Fitting a nanobody to a helical face of POP5

A binder at this site has to cover greasy side chains while accommodating the polar groups set among them. The surface is mostly helical, with leucines, alanines and an isoleucine lying alongside amide side chains and a short stretch of strand. Burying the nonpolar groups is generally favourable, but an amide or backbone group that loses its water needs a new hydrogen-bonding partner. The target is ribonuclease P/MRP protein subunit POP5 from Bryopsida, and the binder is a nanobody of 124 residues.

The target sequence is: MVVFKNRYMVLEMVVGHGLRLADVKITQNDVASAIQESLLVNFGEYGLASSLPSLQVKYVNGGTGICVVRSSRKQYRTIWAAITFVTEIRKLPLVFNLLDLSGSTSACRRAAQQCDSEKLRLLKLDKHTLSAEQLEYAELMQSRLSSID

The starting nanobody is: QVQLQESGGGLVQAGGSLRLSCTVSGRTPSAYAMGWFRQAAGKGREFVAAMTNIPGKTYHTDSVKGRFTISKDSAKNTMYLQMNSLKPEDTAVYYCAHGNPLLNPLDEDGYDNWGQGTQVTVSS

Folding the sequences together gives this model.
């Protein structure tokens, strides 16, 4: 029996009606900071310290809103809870939704690629929502999906 | 906001030693990463060494393992890079950086606060 030590969460950042995520360009550093703060505030110093081993923000596309977070098999529920408690990043109100949960990097890459590509397809169909520069940014960030390990 | 100031650079002969310092001021989060990167003339910036406090781990690029040691003095809020057995190829501007331990400490994109750099020159 294969037991995966890690859990990969594919997440989307969802903003309210009339707000545009691409206008802010939320980064890996922004998401990492929000998760760290949420762990500390909601689970204390012990919760933060116990969650940090194997915890990494692997991917953030500020154009599409797709994120990938790796956690340990033992801690992913705590980390997922901390993520759902985030209500804003850089004063932009948002929530995270979990789109996929997997134990392997290959399953995670496939799920994240699919979600990211679908978001890009929808953004391209709505020509009046994003500029060409914003679409190029989202596509550039997507090229980093292949480096998820 | 975190502010960083490097010091300790200079000219040294091959085989010699230097200790770089990075003094940290401003608000710091309870869990952090700190790193040293270097940039030789005409080249990109490359990873040298890093540390996290939670968990307490250190990282070194292969070319400096056994020669460079990263450490921190919490009382002085200062990170150090002890560089021994220096070689001419170690000549570069050295930058300290501060970032989030949830990001890859070897990747410069995981650091959002940088010092201005200190020159290290190793003569042959």
């Amino acid at each position: 029996m294969v037991v995966f030590k890690n859990r990969y969460m594919v997440l989307e950042m969802v903003v309210g009606h009339g707000l545009r995520l691409a206008d802010v360009k939320i980064t890996q550093n922004d998401v990492a900071s929000a998760i760290q703060e949420s762990l500390l505030v909601n689970f204390g110093e012990y919760g933060l310290a116990s969650s940090l081993p194997s915890l990494q923000v692997k991917y953030v596309n500020g154009g599409t809103g797709i994120c990938v977070v790796r956690s340990s098999r033992k801690q992913y529920r705590t980390i997922w809870a901390a993520i759902t408690f985030v209500t804003e990043i850089r004063k932009l109100p948002l929530v995270f939704n979990l789109l996929d949960l997997s134990g392997s990097t290959s399953a995670c890459r496939r799920a994240a690629q699919q979600c990211d590509s679908e978001k890009l397809r929808l953004l391209k169909l709505d020509k009046h929502t994003l500029s060409a520069e914003q679409l190029e940014y989202a596509e550039l960030m997507q090229s980093r999906l292949s480096s998820i390990d | 906001q975190v502010q960083l100031q490097e010091s300790g650079g200079g000219l040294v002969q091959a085989g010699g030693s230097l200790r770089l310092s990075c003094t940290v001021s401003g608000r710091t989060p309870s869990a952090y990463a700190m790193g040293w990167f270097r940039q030789a003339a005409g080249k990109g910036r490359e990873f040298v060494a890093a540390m996290t406090n939670i968990p307490g781990k250190t990282y070194h690029t292969d070319s400096v393992k056994g020669r460079f040691t990263i450490s921190k003095d919490s009382a002085k809020n200062t990170m150090y890079l002890q560089m021994n057995s220096l070689k001419p190829e170690d000549t570069a501007v050295y930058y300290c950086a501060h970032g989030n331990p949830l990001l890859n400490p070897l990747d410069e994109d995981g650091y959002d606060n940088w010092g201005q750099g200190t020159q290290v020159t190793v003569s042959s």

All structures and changes in binding described here are computed, and none has been measured in the laboratory. Residues are numbered sequentially along each chain, not by an antibody convention.

In the starting model, the binder's CDR3 makes most of the contacts through N100, L102, L103, D109 and D112. I54 in CDR2 rests against the target's A49 and L52, and A31 in CDR1 forms a backbone hydrogen bond to the target's Q36. Each trial makes one swap in the running best, which is initially this design.

The first trial makes the swap S30W in CDR1, and the variant is predicted to engage the target far less strongly than the running best. The serine only grazes the target's L48, whereas the tryptophan variant has no reliable placement on the target. A large indole may be more than this edge of the site can hold, so serine stays.

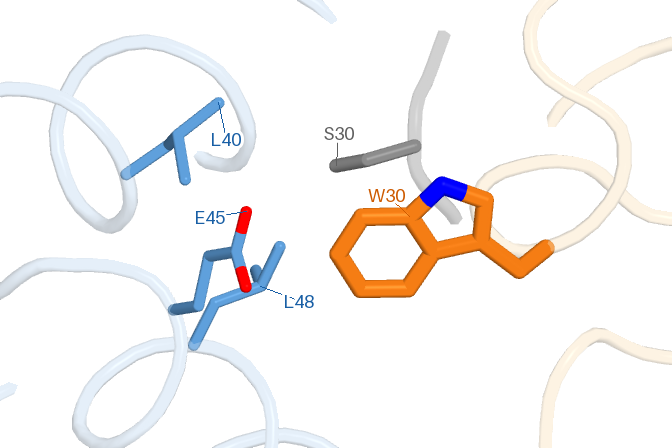
S30W laid onto the earlier pose near target L40, E45 and L48, with the old side chain in gray, the new one in orange and target residues in blue. These views use one predicted model apiece and draw its polar contacts as dashes; the discussion ignores those that don't recur across predictions.

The binder is next modified through L103G in CDR3, and its predicted affinity falls sharply. The leucine lies against the target's Q28, N29, A32 and V57, spanning helix and strand. Glycine removes that side chain and loosens the loop, either of which could explain why no convincing complex emerges.

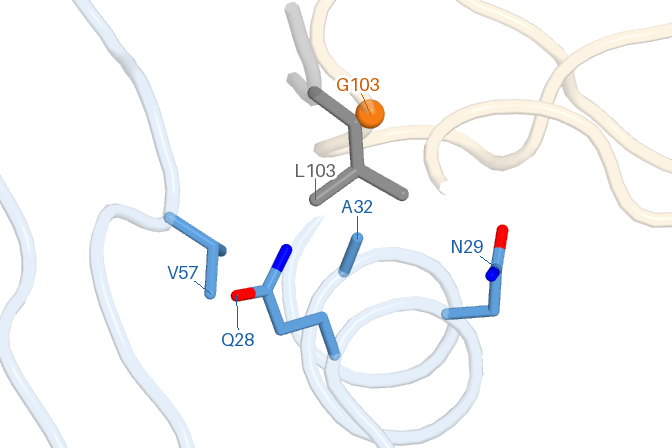
L103G laid onto the earlier pose, with target Q28, N29, A32 and V57.

Once P29V is in CDR1, affinity is expected to be much lower. The proline makes only a glancing contact with the target's Q36, too little to explain why the valine variant cannot be placed with confidence. Its ring may instead help to shape the loop.

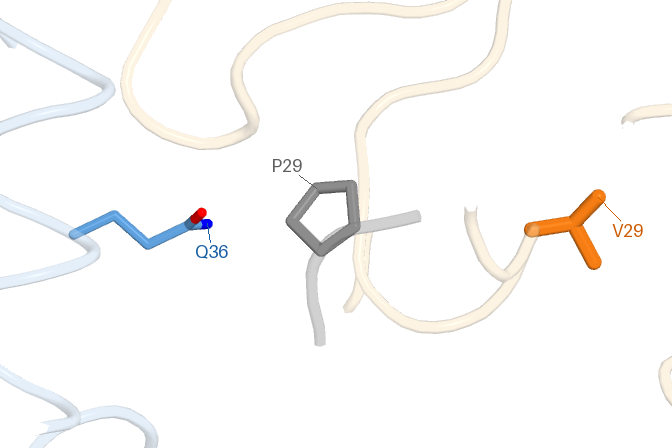
P29V laid onto the earlier pose beside target Q36.

The D112S variant, altered in CDR3, is predicted to engage the target more strongly than the running best. The aspartate presses against the target's N29, which the serine merely brushes. Reduced contact does not itself explain a gain, though a small neutral group may be cheaper to shield from water than a carboxylate. D112S is carried forward.

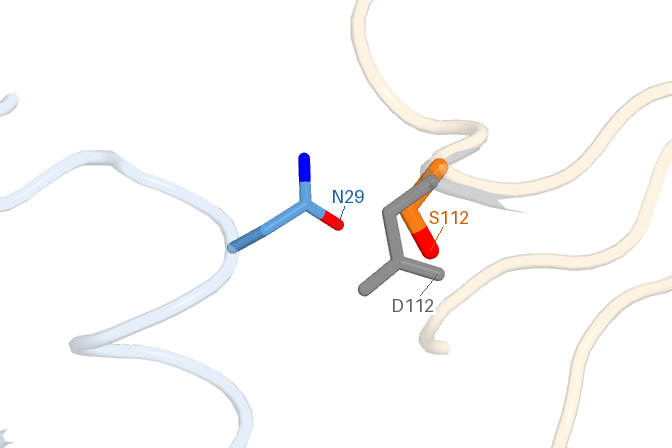
D112S beside target N29.

With the swap A31L in CDR1, modelled affinity drops steeply. The alanine's backbone is hydrogen-bonded to the target's Q36, and the leucine variant finds no dependable pose. Leucine has the same backbone groups, so its bulk plausibly prevents the close approach that this bond requires.

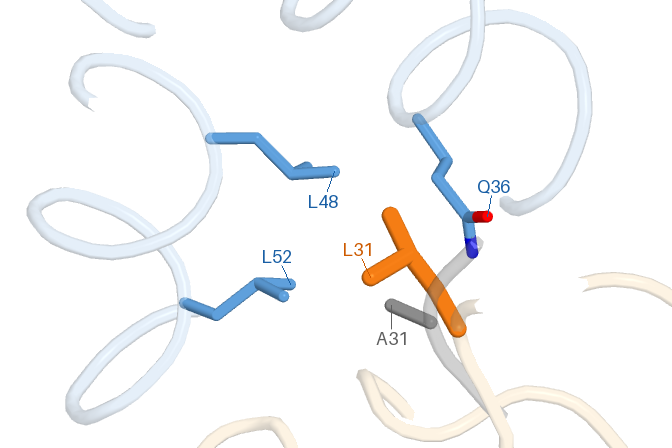
A31L laid onto the earlier pose, with target Q36, L48 and L52.

Once L102F is in CDR3, predicted affinity is far lower. The leucine nestles among the target's A32, I35, L52, L55 and V57, while its backbone hydrogen-bonds to that of V57. Phenylalanine is also hydrophobic but yields no trustworthy complex, suggesting that a broad, flat ring is the wrong shape for this hollow.

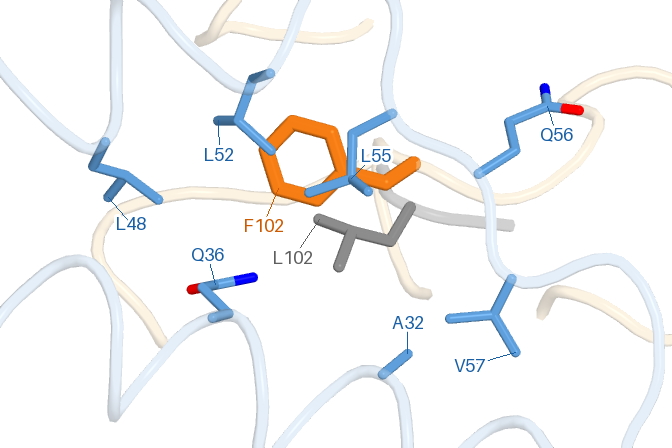
L102F laid onto the earlier pose, with target residues including A32, L52, L55 and V57.

L103G is then tried in the design carrying S112, and the variant is predicted to bind much less strongly than the running best. The leucine's contacts with the target's Q28, N29, A32 and V57 again give way to an uncertain pose. The gain at position 112 evidently does not compensate.

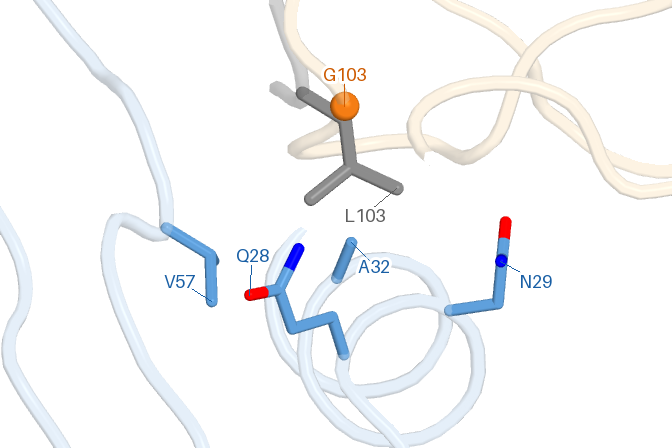
L103G laid onto the earlier pose among target Q28, N29, A32 and V57.

CDR2 is modified through P55W, and computed affinity falls a long way. The proline sits against the target's L52 and P53, whereas the tryptophan variant has no well-defined binding mode. The swap adds bulk and removes a backbone restraint, and the trial cannot separate these effects.

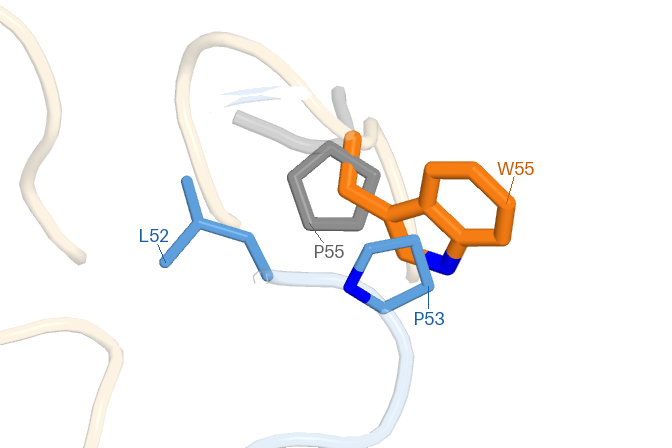
P55W with target L52 and P53.

Once S30P is in CDR1, affinity is expected to be higher. In the running best, the serine only skims the target's Q36, L40 and L48, while the proline settles against L40. A compact nonpolar ring probably suits that leucine better than a hydroxyl does, without the bulk of the tryptophan tried earlier. S30P joins D112S in the running best.

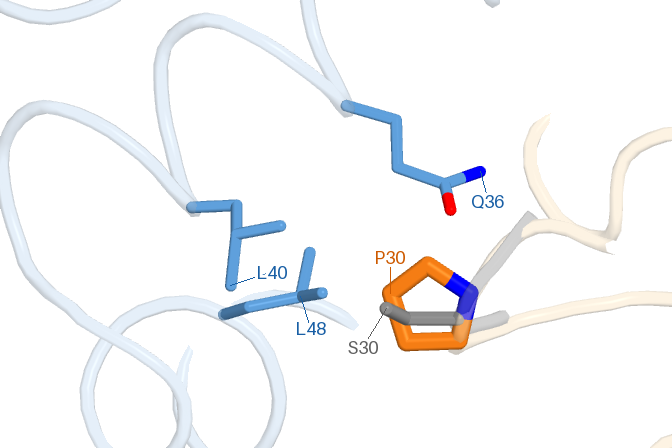
S30P with target Q36, L40 and L48.

The S112G variant is predicted to engage the target less strongly than the running best. Serine and glycine both make only marginal contact with the target's N29, so the contacts do not account for the difference. Glycine may leave CDR3 too flexible, and serine is retained.

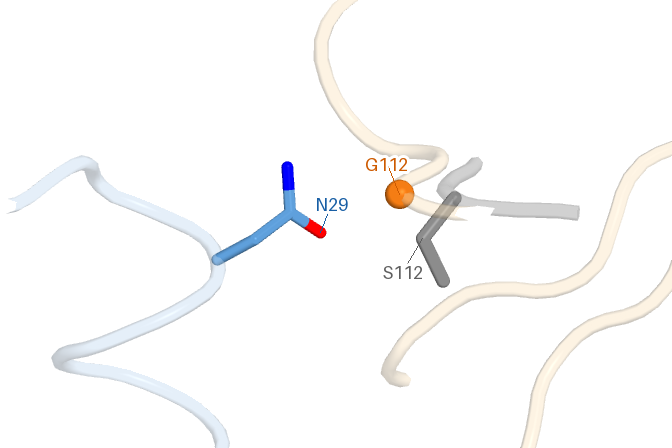
S112G beside target N29.

When the binder is modified through L103F, its predicted affinity falls heavily. The leucine's fit against the target's Q28, N29, A32 and V57 is replaced by no credible arrangement. Since glycine also fares badly, this position appears to need a side chain of about leucine's size and shape.

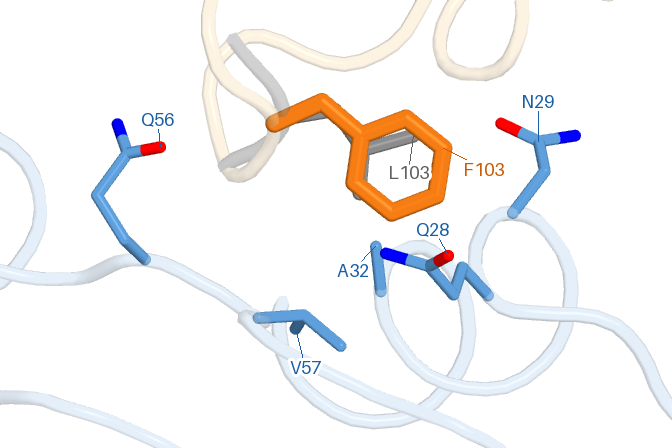
L103F with target Q28, N29, A32, Q56 and V57.

Once L102I is in the sequence, modelled affinity is much lower. The leucine fills the hollow around the target's I35, L55 and V57, yet its isomer gives no reliable pose. Isoleucine branches closer to the backbone, which may disturb both the packing and the hydrogen bond to V57. Together with L102F, this suggests that hydrophobicity alone is insufficient here.

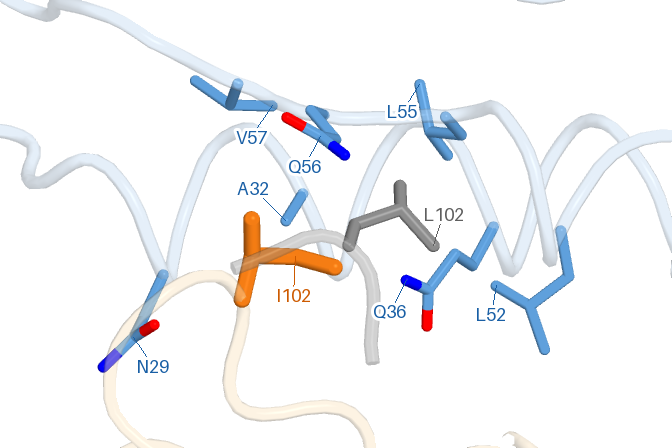
L102I with target residues including A32, L52, L55 and V57.

The P30V variant is predicted to engage the target about as strongly as the running best. Valine keeps the proline's contact with the target's L40 and also reaches L48, with no clear benefit. Modest nonpolar bulk therefore seems to matter more here than the ring itself. Proline stays.

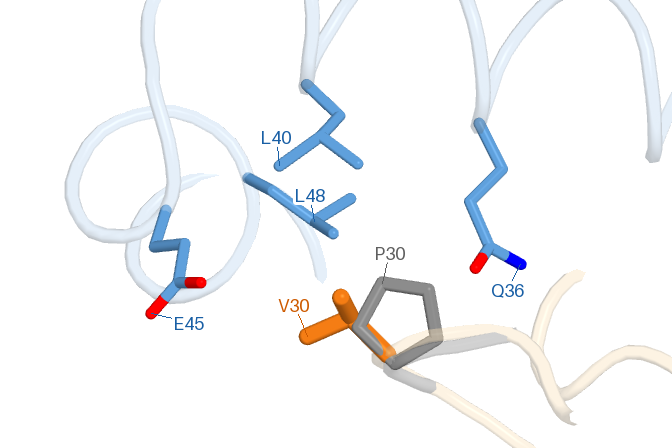
P30V with target Q36, L40, E45 and L48.

The swap N100Q alters CDR3, and predicted affinity declines sharply. The asparagine lies against the target's A32 and hydrogen-bonds to its backbone, whereas the glutamine variant cannot be positioned with confidence. The extra methylene probably carries the amide beyond its partner.

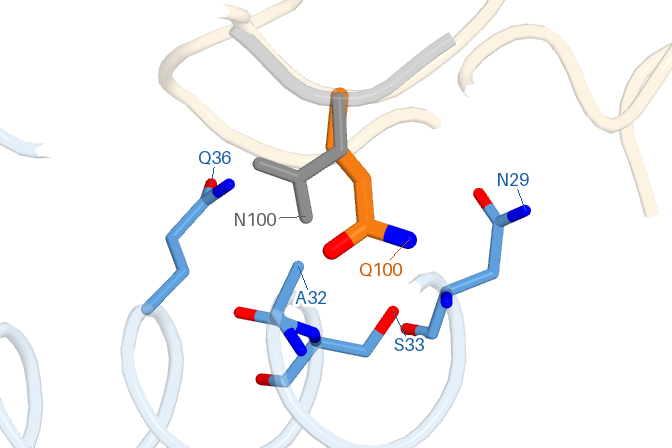
N100Q laid onto the earlier pose, with target N29, A32, S33 and Q36.

Once P101V is in CDR3, affinity is expected to be higher. The proline is only lightly in touch with the target's Q36 and L55, but the valine leans directly on L52. This added nonpolar contact is a likely source of the gain, although releasing the proline's backbone restraint may also help. P101V is kept.

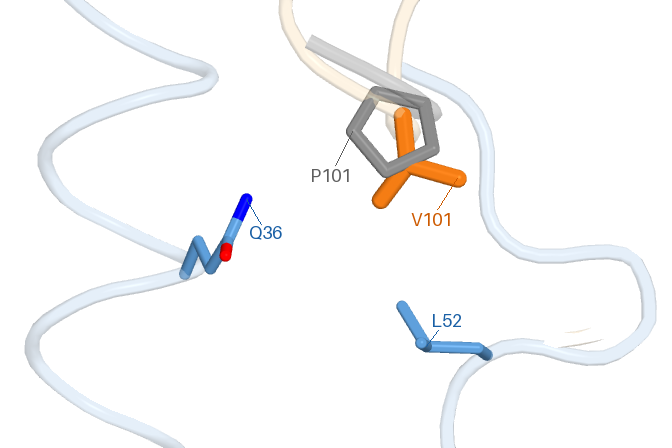
P101V with target Q36 and L52.

The best design overall thus carries S30P, P101V and D112S. It has a confidently modelled interface and is predicted to bind far more strongly than the start. In this model, the binder's N100 still touches the target's A32 but hydrogen-bonds to Q36.

Its sequence is: QVQLQESGGGLVQAGGSLRLSCTVSGRTPPAYAMGWFRQAAGKGREFVAAMTNIPGKTYHTDSVKGRFTISKDSAKNTMYLQMNSLKPEDTAVYYCAHGNVLLNPLDEDGYSNWGQGTQVTVSS

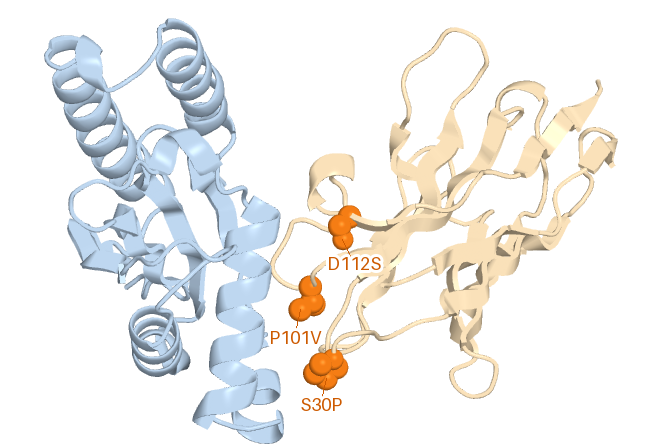
The whole final complex, with the target in pale blue, the binder in pale orange and the side chains that differ from the start as orange spheres.

The predictions favour a binder anchored by two CDR3 leucines: L102 against the target's A32, I35 and L55, with a backbone hydrogen bond to V57, and L103 against the target's Q28, N29, A32 and V57. They also favour the short amide of N100 and the small A31, both bonded to the target's Q36. The binder's I54 and D109 keep their contacts, but neither is tested by a swap. Around this core, compact nonpolar residues are preferred, with proline or valine at binder position 30 facing the target's L40 and valine at 101 facing its L52. Serine is favoured over aspartate or glycine at 112, and the binder's prolines at 29 and 55 are best kept. The changes to avoid are aromatic rings at 30, 55, 102 or 103, glycine at 103, isoleucine at 102, and longer side chains at 31 or 100.